The target is a cysteine-rich protein of the CPCC family from Alphaproteobacteria, or possibly one domain of it. The binder is a nanobody, numbered sequentially along its chain rather than by an antibody scheme.

Target sequence: MNLQLCPCCQLPTLEQRNRFDVCVVCFWEDDSQDDPHADEVWHGPNGDYSLARARQNFANHFHMYDAGKGIPEVEFPSAARKRLLGYVQSNSTQINGAKLAALIEDWHER

Starting nanobody: QVQLQESGGGLVQAGGSLRLSCAASGTISSFFYTGWYRQAPGKERELVAGITSDGGTRYADSVKSRFTISRDNAKNTVYLQMNSLKPEDTAVYYCAARLRDDVIIRYWGQGTQVTVSS

Here is the predicted structure of the unmutated complex.
């Protein structure tokens, strides 16, 4: 199982790059934006967020959106999200790809 | 239950025009983002045009200057005006949206066929 890195959170959460898949950890939708263009706002599925702003938000509170957006999985997280974020936060320097993939699958089945 | 409904597809000769509409029902939430995507047989789904809540727009290079995305907030509807159509534009066109109520949920419409004859 070879998940690709999300350009926002740098976790292996995407089956393929550039498919408009949503990263379940940070909620960034992969519209192909990446580092040469991180400061640009592309006005696609990520709205008015640049990748750089999304990365800063993730560093601060583990999702791409500004604080206080009223997102249900942020305000009232499912058990699956709690397990997923708990793993990510506790193992930030040593993520096991298979373990993360299993947690992602649990989130999709939630 | 939120639903997106596309309309306006059909058969048109090369050089012609069509206007697609995408309306949300089952919600009072406004759009956070709405995009038009297309998929031709045997090809990957690709972004055609998108519009954000503040009115910012994005277009695929292949449709720039020919297609225009716009929004009518009062009707909770997004439009895609397609001019100077080419046979290469033939595809099923899908509307996708994220709503302000919960921006992490992406809704898809059922798709509408656009066929451009030469």
């Amino acid at each position: 199982m070879n998940l690709q890195l999300c350009p926002c959170c740098q976790l292996p959460t995407l089956e393929q790059r550039n498919r408009f898949d949503v990263c379940v950890v940070c909620f960034w939708e992969d519209d192909s934006q990446d580092d040469p263009h991180a400061d640009e706002v592309w006005h696609g599925p990520n709205g008015d967020y640049s990748l750089a702003r999304a990365r800063q938000n993730f560093a601060n509170h583990f999702h791409m959106y500004d604080a206080g957006k009223g997102i249900p999985e942020v305000e009232f997280p499912s058990a699956a999200r709690k397990r997923l974020l708990g793993y990510v936060q506790s193992n930030s320097t040593q993520i096991n790809g298979a373990k993360l993939a299993a947690l992602i699958e649990d989130w999709h089945e939630r | 239950q939120v639903q997106l409904q596309e309309s306006g597809g059909g058969l048109v000769q090369a050089g012609g025009s069509l206007r697609l509409s995408c309306a949300a029902s089952g919600t009072i939430s406004s759009f956070f983002y709405t995009g038009w995507y297309r998929q031709a047989p045997g090809k990957e789904r690709e972004l055609v045009a998108g519009i954000t809540s503040d009115g910012g727009t994005r277009y695929a290079d292949s449709v720039k200057s020919r297609f225009t995305i716009s929004r009518d907030n009062a009707k909770n509807t997004v439009y895609l005006q397609m001019n100077s159509l080419k046979p290469e534009d033939t595809a099923v066109y899908y509307c996708a949206a994220r709503l302000r109520d919960d921006v992490i949920i992406r809704y898809w419409g059922q798709g509408t066929q656009v066929t451009v004859s030469s």

The site on the target spans a glycine-rich loop from Trp42 to Tyr49, strands carrying Phe20, Phe27 and Glu29, and a patch around Tyr65, Ile71 and Pro72. All structures and binding outcomes here come from computer prediction, not experiment. Every swap is in the nanobody, and each trial builds on the running best, initially the starting design.

Trial 1 puts valine in place of Ile51, and asparagine in place of both Gly56 and Arg58. It is probably inferior by the score. Arg58 had formed a salt bridge with the target's Asp31, which neutral asparagine cannot do, but the variant's placement is too uncertain to show new contacts.

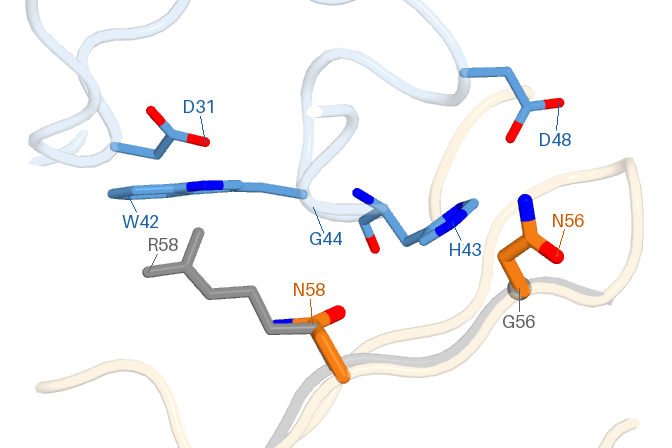
Asparagine in place of Arg58 and Gly56, overlaid on the earlier pose near target Asp31, Trp42 and His43, with old side chains gray, new ones orange and target residues blue. Only one of the repeated predictions is pictured each time, with dashes for its possible hydrogen bonds; the text follows the consensus of the predictions, so the two can differ.

Trial 2 tries tyrosine in place of both Phe32 and Asp54, with threonine in place of Ile51. It is predicted to bind more weakly. Phe32 had rested on the target's Gly47 and Tyr65, and Asp54 beside its Asp48. Both tyrosines add bulk, though no reliable pose shows whether that matters.

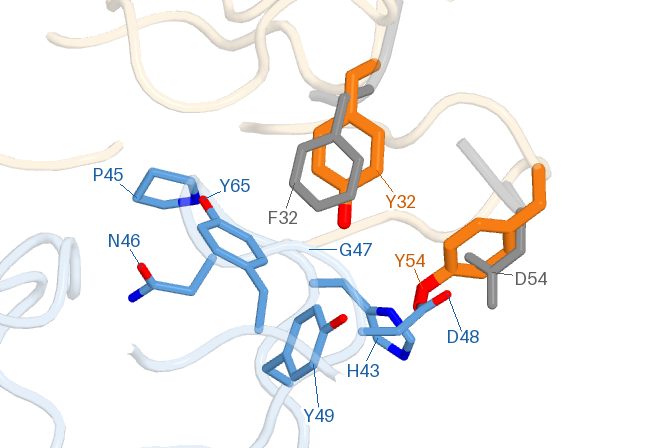
Tyrosine in place of Phe32 and Asp54, near target Gly47, Asp48 and Tyr65.

Trial 3 brings alanine in place of Phe32, proline in place of Gly50, lysine in place of Thr57 and serine in place of Arg106. The set is predicted to be damaging, and its pose is unclear. Losing the Phe32 ring and Arg106's salt bridge to the target's Glu29 could both contribute.

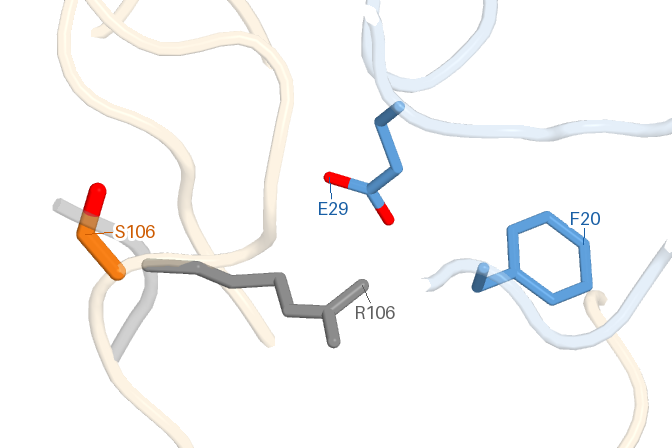
Serine in place of Arg106, overlaid on the earlier pose beside target Phe20 and Glu29.

Trial 4 changes CDR3, with glycine in place of Asp101, tyrosine in place of Asp102, threonine in place of Ile105 and asparagine in place of Arg106. It is inferior by the score. No dependable pose emerges, but position 106 again loses the charge that paired with the target's Glu29.

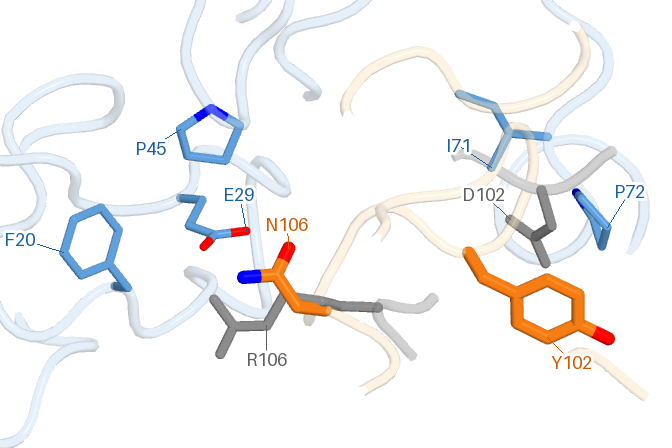
Asparagine in place of Arg106 and tyrosine in place of Asp102, overlaid on the earlier pose near target Glu29 and Pro72.

Trial 5 uses phenylalanine in place of Tyr33, serine in place of Asp54, tyrosine in place of Arg98 and lysine in place of Arg106. It is predicted to bind far more tightly, and all four swaps enter the running best. Asp54 had held a negative charge near the target's Asp48, whereas serine makes a hydrogen bond to it, plausibly turning repulsion into attraction. Phe33 still lies on the target's Gly44 and Pro45.

Tyr98 trades a salt bridge with the target's Glu29 for a hydrogen bond and gains contact with Pro45, while Lys106 keeps its own bridge to Glu29. Elsewhere, the nanobody's Tyr37 gains a hydrogen bond to that glutamate, and its Phe32 reaches the target's Asn46 and Tyr49. The credit belongs to the group.

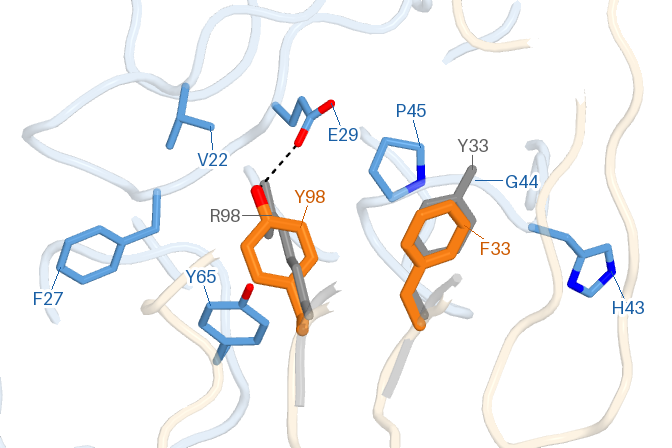
Tyrosine in place of Arg98 and phenylalanine in place of Tyr33, near target Glu29, Gly44 and Pro45.

Trial 6 has asparagine in place of Arg58, lysine in place of Tyr98 and proline in place of Val103. It is superior by the score and becomes the running best, carrying all three forward. Lys98 restores a salt bridge to the target's Glu29 and hydrogen-bonds to the backbone of Pro45. Pro103 keeps valine's contacts with the target's Tyr65 and Ile71, adds a backbone hydrogen bond to Tyr65, and may stiffen CDR3.

Asn58 gives up the target's Asp31 but bonds to the backbone of Trp42. This swap also appeared in trial 1, so its companions seem to matter.

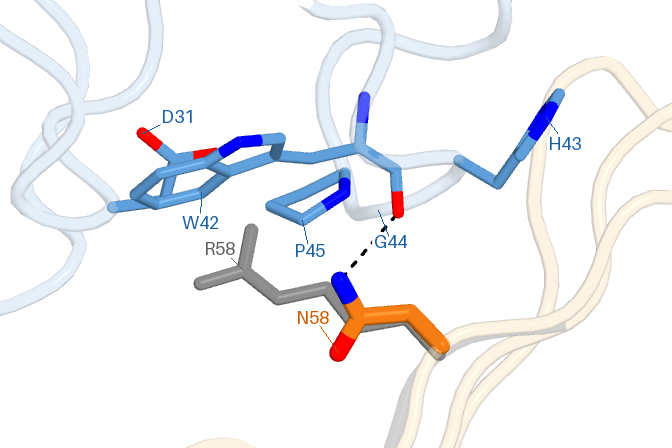
Asparagine in place of Arg58, near target Asp31, Trp42 and His43.

Trial 7 sets histidine in place of both Phe32 and Lys106, tyrosine in place of Phe33 and arginine in place of Asn58. Predicted binding is much weaker. His32 hydrogen-bonds to the target's loop backbone but loses phenylalanine's packing against Asn46, Tyr49 and Tyr65. Histidine is mostly uncharged, and at 106 it offers the target's Glu29 only a hydrogen bond. Tyr33 keeps the same contacts, and Arg58 regains its salt bridge without rescuing the design.

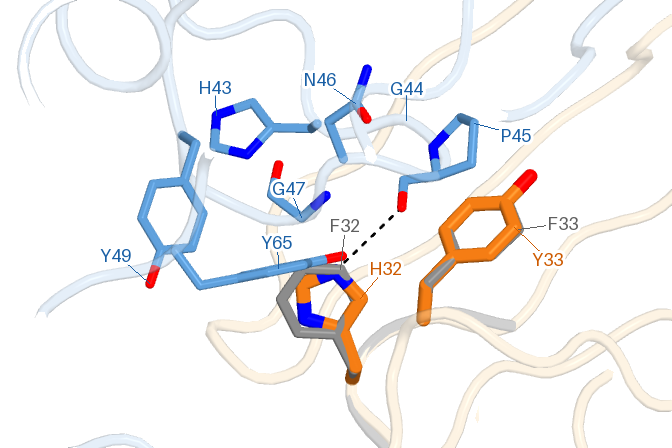
Histidine in place of Phe32 and tyrosine in place of Phe33, near target Pro45, Gly47 and Tyr65.

Trial 8 introduces aspartate in place of Gly50, lysine in place of Arg100 and leucine in place of Asp102. It is far inferior by the score, with no trustworthy pose. Gly50 only grazed the target's His43, but there may be little room there for a side chain.

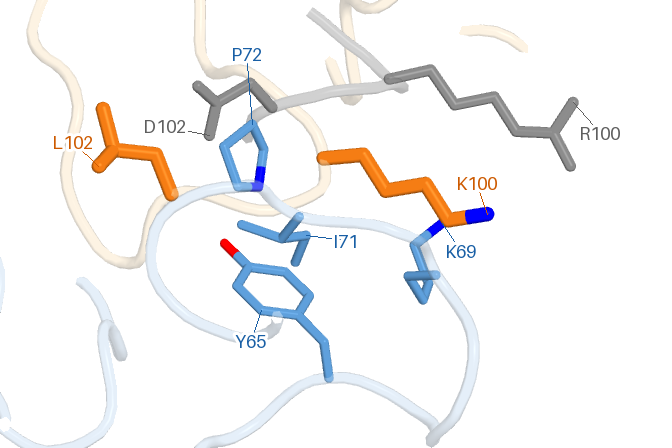
Leucine in place of Asp102 and lysine in place of Arg100, overlaid on the earlier pose near target Lys69 and Pro72.

Trial 9 combines aspartate in place of Gly50, proline in place of Ser53 and valine in place of Ile104. This is predicted to be very damaging. Ile104 had nestled against the target's Phe27, Ile71 and Glu73, and the shorter valine might fill that space less well, though the new pose is uncertain.

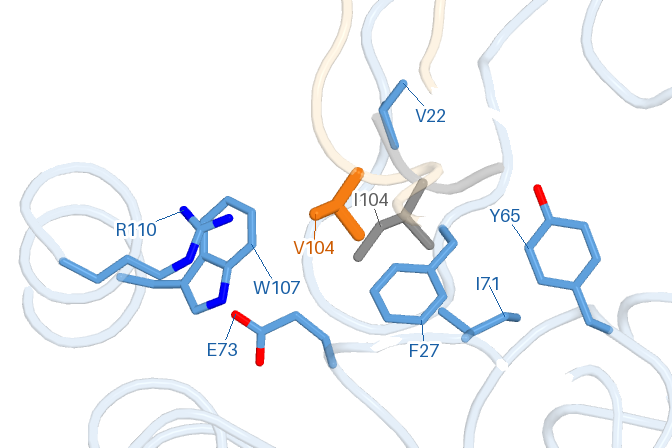
Valine in place of Ile104, near target Phe27, Ile71 and Glu73.

Trial 10 takes tyrosine in place of Phe33, aspartate in place of Gly50, alanine in place of Gly56 and valine in place of Asn58. It is predicted to bind far more weakly and cannot be placed reliably. Valine's side chain cannot reproduce a hydrogen bond to the target's Trp42. Asp50 recurs across these unresolved poses, making it a suspect, although it is never tested alone.

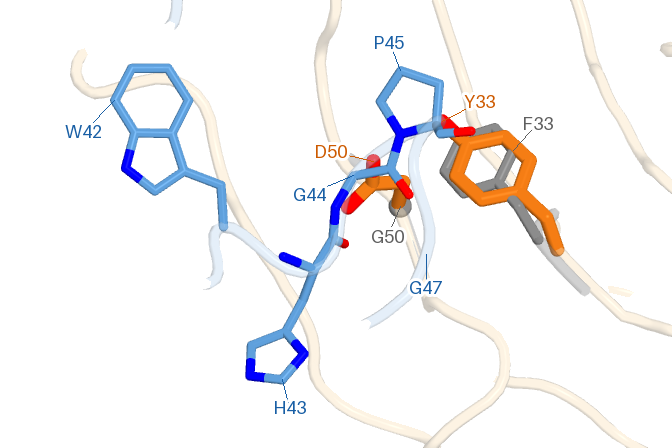
Tyrosine in place of Phe33 and aspartate in place of Gly50, overlaid on the earlier pose near target His43, Gly44 and Pro45.

Trial 11 puts tyrosine in place of Phe33, glycine in place of Ser53, and arginine in place of both Asn58 and Lys98. By the score, it is inferior. The arginines form salt bridges with the target's Asp31 and Glu29 respectively, while the nanobody's Ser54 loses its backbone hydrogen bond to the target's Asp48. With so much retained or gained, the contacts do not clearly explain the drop.

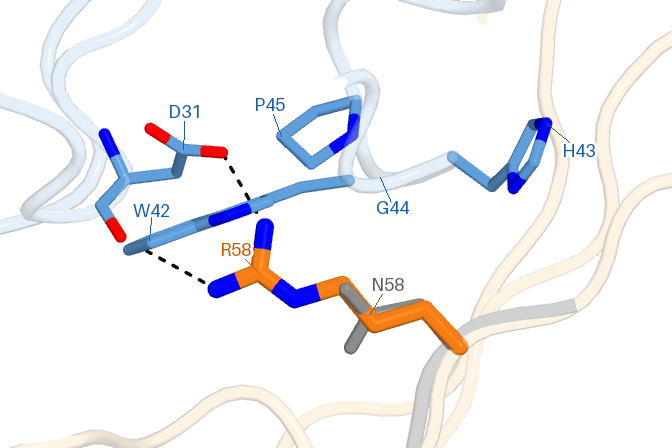
Arginine in place of Asn58, near target Asp31, Trp42 and His43.

Trial 12 tries histidine in place of Phe33, leucine in place of Gly50, isoleucine in place of Asp101 and tyrosine in place of Pro103. The combination is predicted to be highly damaging. The nanobody shifts: His33 has no stable contact, Phe32 lets go of the target's loop, and Tyr103 touches the target's Ile71 and Pro72 but not Tyr65. The nanobody's Arg45 also ends up near the target's like-charged Arg19. Added bulk at 50 or 103 may force the move.

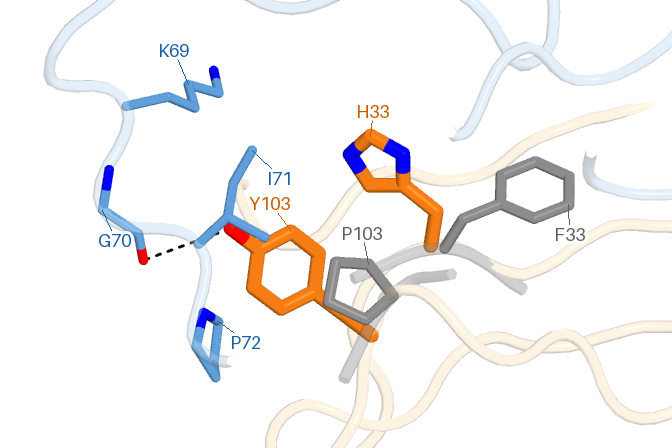
Tyrosine in place of Pro103 and histidine in place of Phe33, with the old binder overlaid on the new pose, near target Ile71 and Pro72.

Trial 13 brings methionine in place of Phe32, lysine in place of Thr57, leucine in place of Asp102 and glycine in place of Pro103. Binding is predicted to be much weaker. Met32 misses the target's Gly47 and Tyr49. Gly103 keeps the backbone bond to the target's Tyr65 but no longer packs against it or Ile71. Contacts at 57 and 102 are unchanged, so the missing rings look the likelier cause.

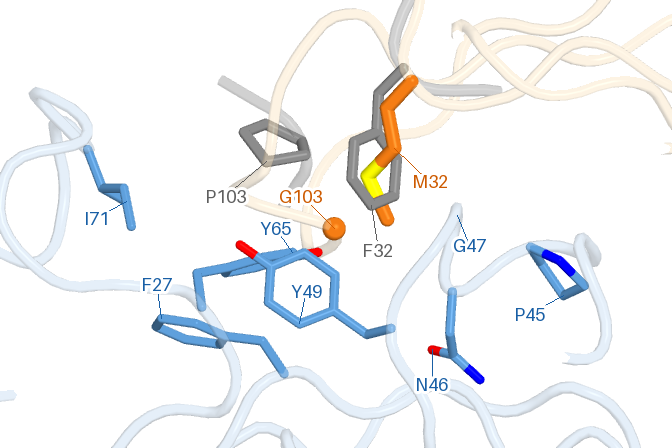
Methionine in place of Phe32 and glycine in place of Pro103, near target Tyr49, Tyr65 and Ile71.

Trial 14 uses isoleucine in place of Thr52, aspartate in place of Arg100 and tyrosine in place of Asp102. It is predicted to bind more weakly. Ile52 still touches the target's His43 and Gly47 but has no hydroxyl for Asp48, which also loses its bond to the backbone of the nanobody's Ser54. Tyr102 stays on the target's Pro72, and Asp100's new salt bridge to Lys69 apparently does not compensate.

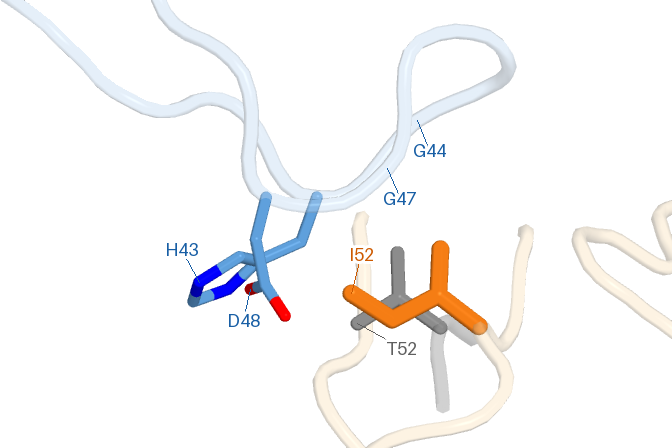
Isoleucine in place of Thr52, near target His43, Gly47 and Asp48.

Trial 15 has valine in place of Thr57, serine in place of both Asn58 and Asp101, and alanine in place of Pro103. The result is far inferior by the score. Ser58 bonds to the target's His43 backbone instead of Trp42. CDR3 appears to rearrange: Ala103 leaves the target's Tyr65 and Ile71, Ser101 takes over at Tyr65, and contacts with the target's Pro72 and Glu73 disappear.

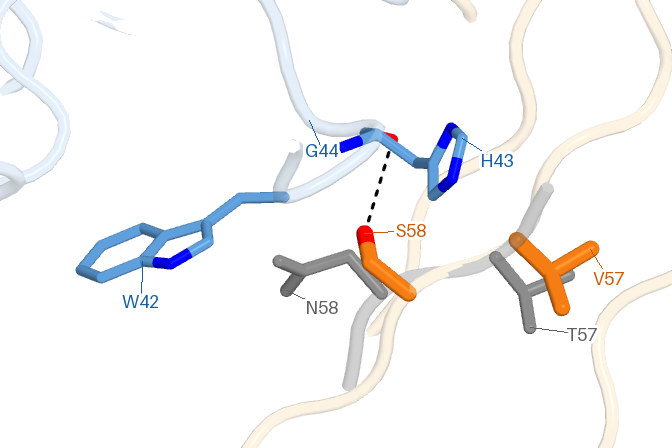
Serine in place of Asn58 and valine in place of Thr57, near target Trp42 and His43.

Trial 16 sets glycine in place of Lys98, serine in place of Asp101, glutamine in place of Pro103 and valine in place of Ile104. These swaps are together predicted to be severely damaging. The pose is unresolved, but glycine cannot pair with the target's Glu29, and both residues that lay against the target's Ile71 are altered.

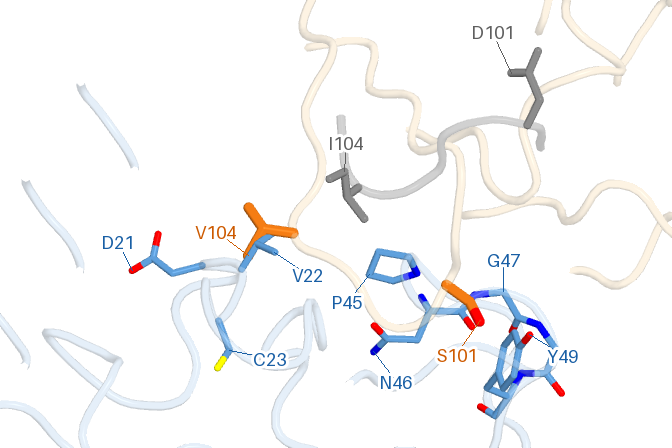
Valine in place of Ile104 and serine in place of Asp101, overlaid on the earlier pose, with target Val22, Pro45 and Tyr49.

Trial 17 introduces lysine in place of Phe33, phenylalanine in place of Ser54, leucine in place of Asn58 and threonine in place of Asp101. It is predicted to bind far more weakly, without a convincing pose. The likely costs are the ring on the target's Gly44 and Pro45, and the polar side chains facing its Asp48 and Trp42.

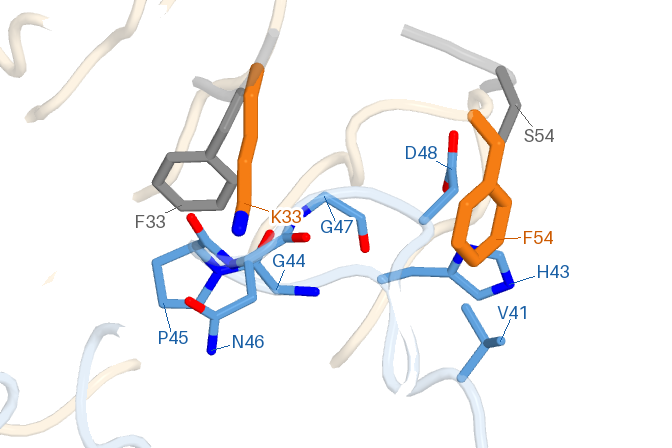
Phenylalanine in place of Ser54 and lysine in place of Phe33, overlaid on the earlier pose near target Gly44, Pro45 and Asp48.

The overall best is the design from trial 6, far superior to the start by the score and with a confidently predicted interface. It carries Phe33, Ser54, Asn58, Lys98, Pro103 and Lys106.

Final nanobody: QVQLQESGGGLVQAGGSLRLSCAASGTISSFFFTGWYRQAPGKERELVAGITSSGGTNYADSVKSRFTISRDNAKNTVYLQMNSLKPEDTAVYYCAAKLRDDPIIKYWGQGTQVTVSS

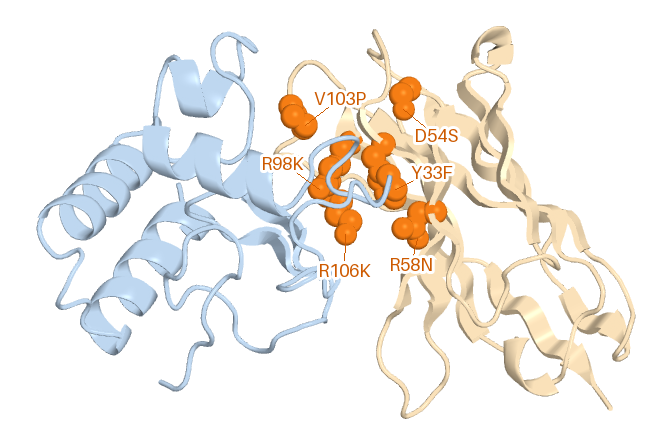
The final complex, with the target pale blue, the binder pale orange and side chains that differ from the start as orange spheres.

Since swaps always came in groups, the preferences at single positions are inferences. The predictions favor phenylalanines at binder positions 32 and 33, lying across the target's Gly44 to Tyr49 loop. They favor small hydroxyl side chains at 52 and 54 for the target's Asp48, asparagine at 58 for its Trp42 backbone, and lysines at 98 and 106 for its Glu29. Proline at 103 and isoleucine at 104 cover the target's Tyr65, Ile71 and Phe27. The untested framework residues Tyr37, Glu44, Arg45 and Leu47 meet the target's Arg19 to Asp21 stretch and Glu29.

The predictions disfavor an acid facing the target's Asp48, neutral side chains at binder position 106, replacing the binder's Gly50, and giving up Phe32 or Pro103. Extra salt bridges to the target's Asp31 or Lys69 appear unable to make up for losses elsewhere in the interface.